The target was a SAM-dependent methyltransferase from Peptoniphilaceae.

Target sequence, possibly a single domain: MDYQIYFIPTPIGNLEDMTIRAINTLKKVDIIACEDTRESKKLLDYYEINKPLTSYHKFNETSKSIEIIENVKEGKTYGVITDQGMPGISDPGHILIKQCIEENVSYTILPT

Starting nanobody, numbered sequentially like the target: EVQLVESGGGLVQAGGSLRLSCVASGITISGRLMAWYRQPPGNERDWVATIWKGKTYYADSVKGRFTVSRDNAKNTLYLQMNSLEPEDTATYYCWDNKLEIWGQGTLVTVSS

All structures and binding effects described here were predicted by computer, not measured.

The first candidate carried Ala35→Ser + Tyr57→Arg, in the binder's CDR1 and CDR2, and our calculations indicated that it disfavored complex formation. It added a hydroxyl at one site and traded an aromatic ring for a positive charge at the other. Neither it nor the starting design had a reliable pose, so contacts could not explain the difference. The starting design remained the reference, the best so far.

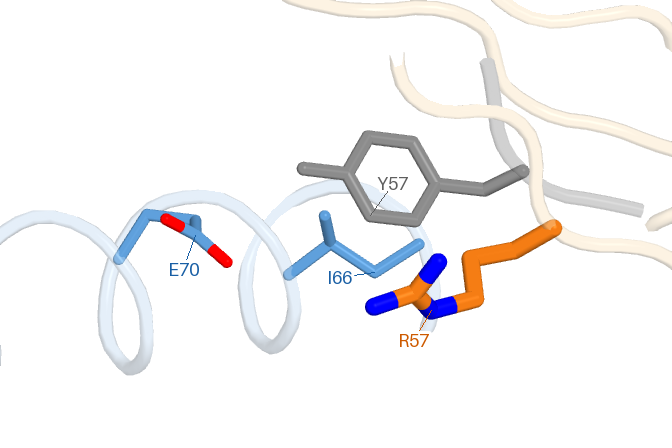
Tyr57→Arg beside target Ile66 and Glu70, with the old side chain gray, the new one orange and target residues blue. Only one of the repeated predictions is pictured each time, with dashes for its possible hydrogen bonds; the text goes by what most predictions agree on, which may be fewer bonds.

With Lys53→His + Trp95→Tyr, in CDR2 and CDR3, engagement with the target was predicted to stay about the same. The binder gave up a firm positive charge and took a smaller aromatic ring, but its placement remained uncertain. The tie therefore said little about either position, and neither mutation was kept.

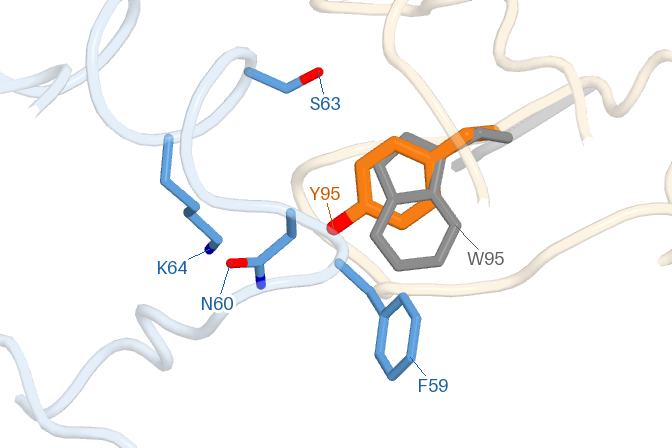
Trp95→Tyr with target Phe59, Asn60, Ser63 and Lys64.

Leu33→Thr + Asn97→Tyr, in CDR1 and CDR3, seemed to hurt modelled binding. A hydrophobic side chain became shorter and more polar, while a small amide became a bulky ring. There was again no trustworthy complex to interpret, and the reference stood.

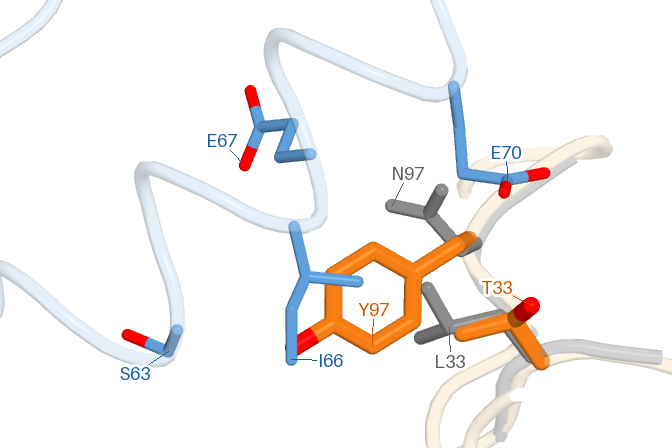
Asn97→Tyr + Leu33→Thr near target Ser63, Ile66, Glu67 and Glu70, with the old binder laid onto the new pose.

For Leu33→Asp + Tyr57→Phe, the calculations pointed to less favorable complex formation. This put a negative charge into CDR1 and removed a hydroxyl from CDR2. Without a dependable pose on either side, the cause stayed open, and both mutations were dropped.

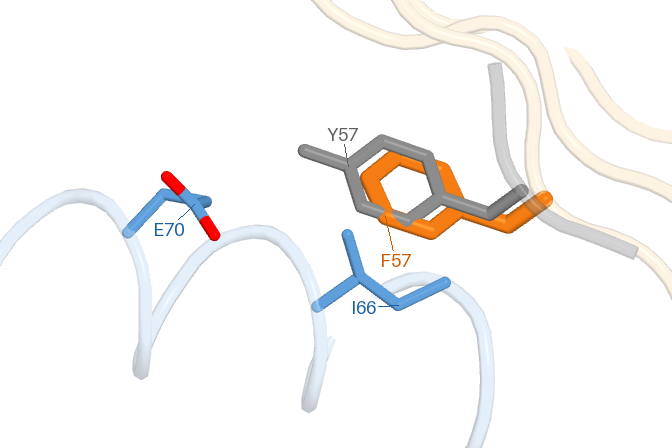
Tyr57→Phe beside target Ile66 and Glu70.

Given Trp52→Tyr + Lys98→Asp, in CDR2 and CDR3, the binder was expected to engage the target better. A credible pose emerged along a target helix, with the binder's Tyr52 lying against Glu67 and Glu70 and hydrogen-bonding to Asn71. Tyrosine plausibly suited this polar surface because its ring could cover the glutamates' carbon stems while its hydroxyl reached a partner. The binder's Asp98 was harder to rationalize, since it sat near the similarly charged target Glu67. The two effects could not be separated, and the pair became the reference.

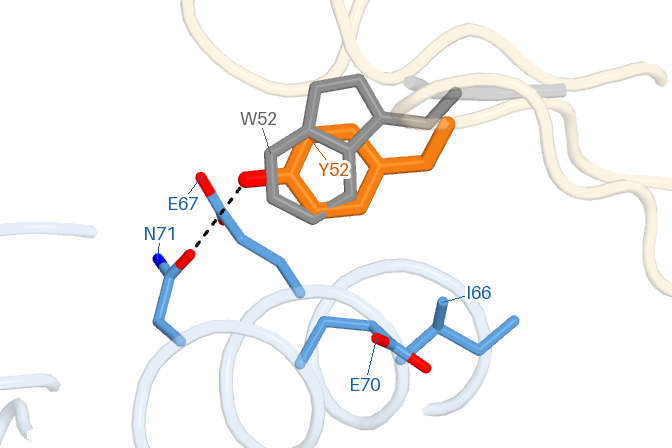
Trp52→Tyr with target Ile66, Glu67, Glu70 and Asn71.

Lys55→Glu + Asn97→Glu + Glu100→Asp appeared to hurt predicted binding severely. In the reference, Lys55 of CDR2 formed a salt bridge with target Glu70. In CDR3, Asn97 hydrogen-bonded to target Glu67, and Glu100 to target Ser55 and His57, on a strand and the adjoining loop. The candidate had no reliable pose and was discarded. Carboxylates facing the target's glutamates would probably be repelled, and the shorter Asp100 may have fallen short of its partners.

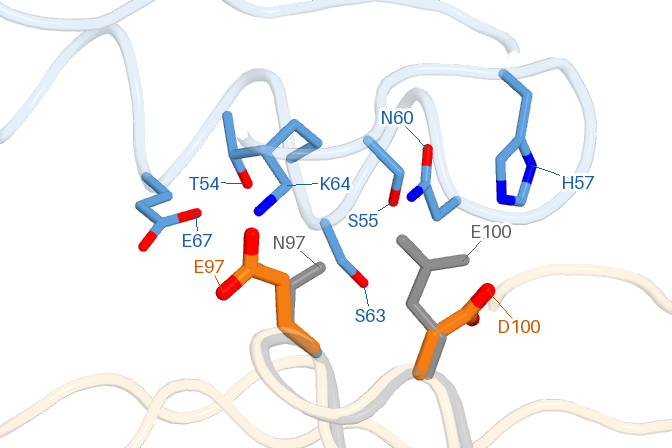
Asn97→Glu + Glu100→Asp laid onto the earlier design's pose, near target Ser55, His57, Lys64 and Glu67.

We calculated that Ala35→Pro + Tyr52→Pro strongly disfavored the complex. The binder's Ala35 had only grazed target Ser63, whereas Tyr52 had supplied both packing and the bond to Asn71. Proline could replace neither role of the tyrosine, and its constrained backbone might have distorted either CDR. The model no longer settled on a placement, and the reference was unchanged.

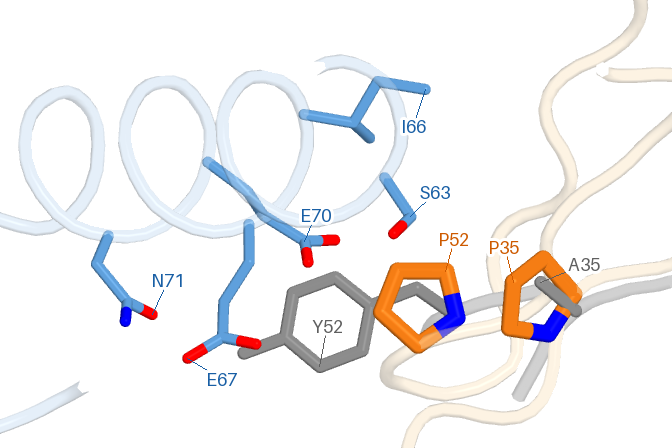
Tyr52→Pro + Ala35→Pro with target Ser63, Glu67, Glu70 and Asn71.

When the binder took on Asn97→Arg + Glu100→Asp, its predicted engagement was greatly impaired. Arginine might have seemed a natural partner for target Glu67, but no convincing pose survived. It may have been too long for the space Asn97 occupied, or Asp100 may have lost the bonds to target Ser55 and His57. Asp100 had now appeared in two rejected candidates, though never alone.

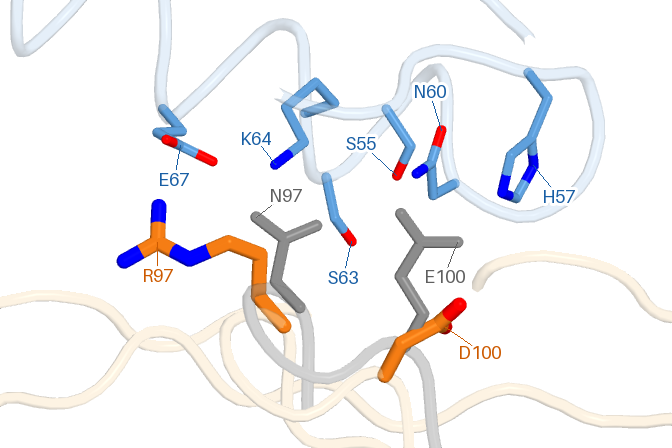
Asn97→Arg + Glu100→Asp with target Ser55, His57, Ser63, Lys64 and Glu67.

Ala35→Lys + Asn97→Thr looked very damaging to computed binding, and the pair was set aside. A long, charged side chain may not have fitted where the binder's alanine just reached target Ser63. Threonine kept position 97 small and polar, but perhaps lacked the amide's reach toward target Glu67. The pose became too uncertain to distinguish these explanations.

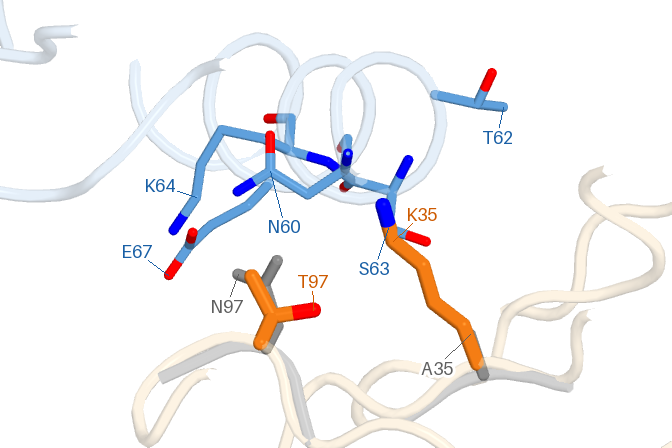
Ala35→Lys + Asn97→Thr laid onto the earlier design's pose, near target Asn60, Ser63, Lys64 and Glu67.

The calculations for Leu33→Tyr + Tyr57→Ile indicated a far less favorable complex. The binder's Leu33 had rested against target Ser63 and Glu67, while Tyr57 had covered Ile66 and hydrogen-bonded to Glu70. A ring at 33 may have crowded the helix, and isoleucine at 57, though hydrophobic, offered no broad flat face. The candidate could not be placed with confidence and was not kept.

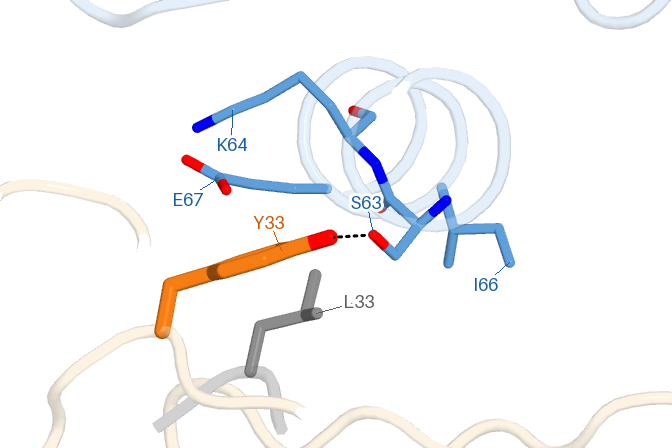
Leu33→Tyr with target Ser63, Lys64, Ile66 and Glu67.

With Tyr52→Lys + Trp95→Tyr + Asp98→Leu, engagement was expected to fall sharply. Leucine removed the binder's acid near target Glu67, and lysine offered the glutamates a countercharge, yet the pose was no longer reliable. Losing the Tyr52 ring and its bond to Asn71 may have outweighed any electrostatic benefit. Shrinking Trp95, which had leaned on Asn60 in the target loop, could also have contributed. The reference stayed.

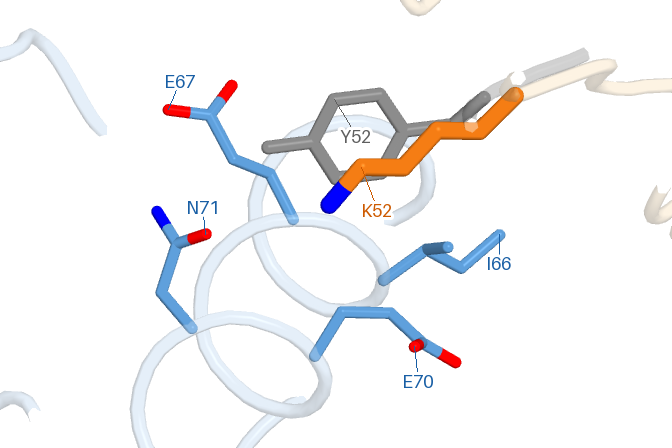
Tyr52→Lys with target Ile66, Glu67, Glu70 and Asn71.

Ala35→Trp + Tyr52→Lys + Tyr57→Ser likewise seemed to do great harm to modelled binding. It stripped away both CDR2 rings that had lain along the target helix from Ile66 to Asn71, and put a very large side chain near Ser63. Lost packing and crowding were both plausible, but no dependable pose remained to test them, and nothing was carried forward.

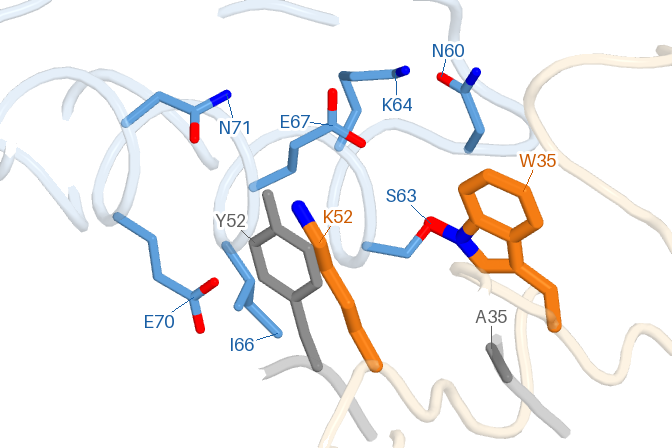
Tyr52→Lys + Ala35→Trp with target Ser63, Ile66, Glu67, Glu70 and Asn71.

For Gly31→Thr + Leu33→Pro + Asp98→Gly, our calculations indicated much more favorable complex formation. In CDR1, position 31 made no persistent target contact before or after, and Pro33 kept the packing against Glu67 while giving up Ser63. Gly98 had no lasting contact either, but it removed the acid beside target Glu67.

The new contacts arose at unmutated binder residues. Tyr52 now also packed against target Asn71, and Asn97 gained hydrogen bonds to the backbone of target Ser63 and, through its own backbone, to Lys64. A compact, rigid proline and a flexible glycine may have let the loops settle closer to the helix, although no single mutation could be credited. All three entered the reference.

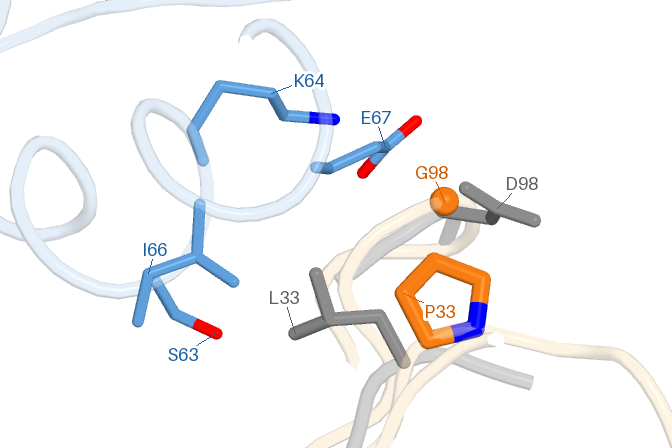
Leu33→Pro + Asp98→Gly with target Ser63, Lys64, Ile66 and Glu67.

Once the binder carried Tyr52→Leu + Glu100→Leu, its predicted engagement was badly impaired. Leucine side chains could make neither the bond from Tyr52 to target Asn71 nor those from Glu100 to target Ser55 and His57. The pose became unreliable, suggesting that hydrophobic bulk was a poor substitute at one or both polar sites. Neither mutation was retained.

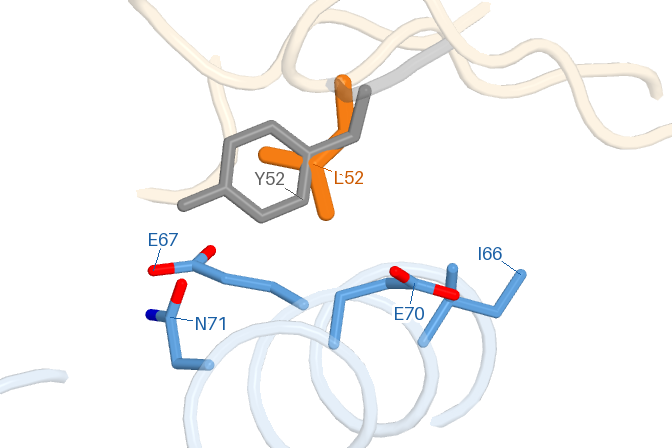
Tyr52→Leu with target Ile66, Glu67, Glu70 and Asn71.

Tyr57→Trp + Gly98→Asp seemed to help computed binding. The binder's Trp57 packed against target Ile66 and Glu70, as the tyrosine had, but without the hydrogen bond to Glu70, so its broader ring may have compensated. Asp98 returned close to target Glu67, and this time also formed a salt bridge with target Lys64. The same aspartate thus had a partner it had lacked earlier, which cautioned against attributing the previous gain simply to its removal. Either mutation could have driven this improvement, and both joined the reference.

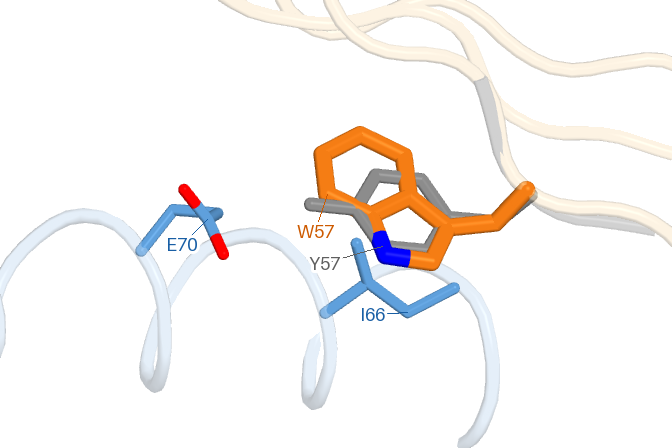
Tyr57→Trp beside target Ile66 and Glu70.

Thr50→Trp + Trp57→Lys, both in CDR2, was calculated to disfavor the complex strongly. The binder's Thr50 had hydrogen-bonded to target Ser63 and nestled against Ile66, a spot probably too tight for tryptophan. Lys57 could in principle have paired with target Glu70, but it sacrificed the ring over Ile66. No credible pose remained, and the reference held.

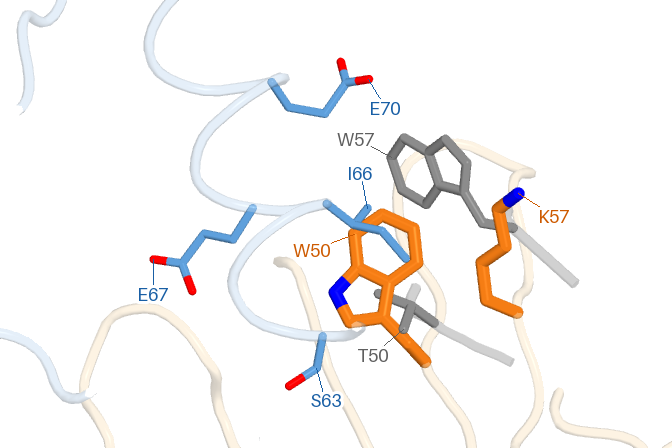
Thr50→Trp + Trp57→Lys with target Ser63, Ile66, Glu67 and Glu70.

The best design overall was therefore the starting nanobody with Gly31→Thr + Leu33→Pro + Trp52→Tyr + Tyr57→Trp + Lys98→Asp. Its predicted binding was far better than that of the start, though the modelled interface was only moderately confident.

Final sequence: EVQLVESGGGLVQAGGSLRLSCVASGITISTRPMAWYRQPPGNERDWVATIYKGKTWYADSVKGRFTVSRDNAKNTLYLQMNSLEPEDTATYYCWDNDLEIWGQGTLVTVSS

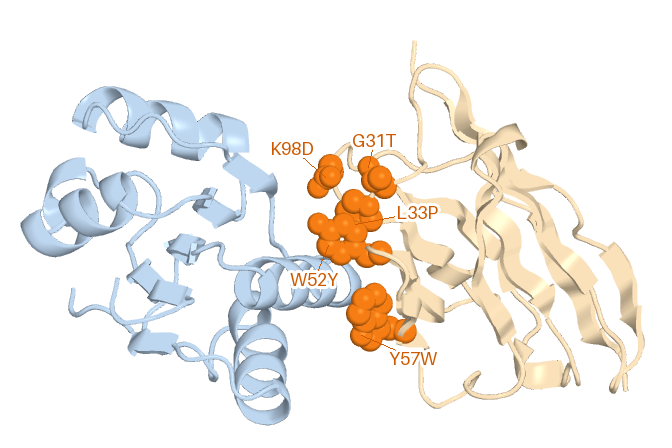
The whole final complex, with the target pale blue, the binder pale orange and side chains that differ from the start as orange spheres.

For this target, the predictions favored a binder that covered the helix from Thr62 to Glu74 with aromatic rings and well-placed polar groups. In CDR2, that meant tyrosine at 52, against target Glu67, Glu70 and Asn71, and a large aromatic at 57, over Ile66 and Glu70. Small, polar Thr50 met target Ser63, while Lys53 and Lys55 formed salt bridges with Glu74 and Glu70, respectively. In CDR1, compact Pro33 and Ala35 appeared to suit the close approach.

In CDR3, the models favored the amide of Asn97 among target Ser63, Lys64 and Glu67, and the long carboxylate of Glu100 reaching Ser55 and His57. Aspartate at 98 seemed acceptable, particularly when paired with target Lys64, though glycine also served. Trp95 rested on target Asn60, and the untested framework residues Tyr37, Arg45 and Trp47 added packing against Ser63, Phe59, and Thr62 with Ile66, respectively.

The predictions argued against losing the rings at binder positions 52 and 57, even for a positive charge, and against bulk at 33, 35 or 50, acids at 55 or 97, and replacing Asn97 or Glu100. Since every candidate combined mutations, these preferences remained inferences about the individual positions.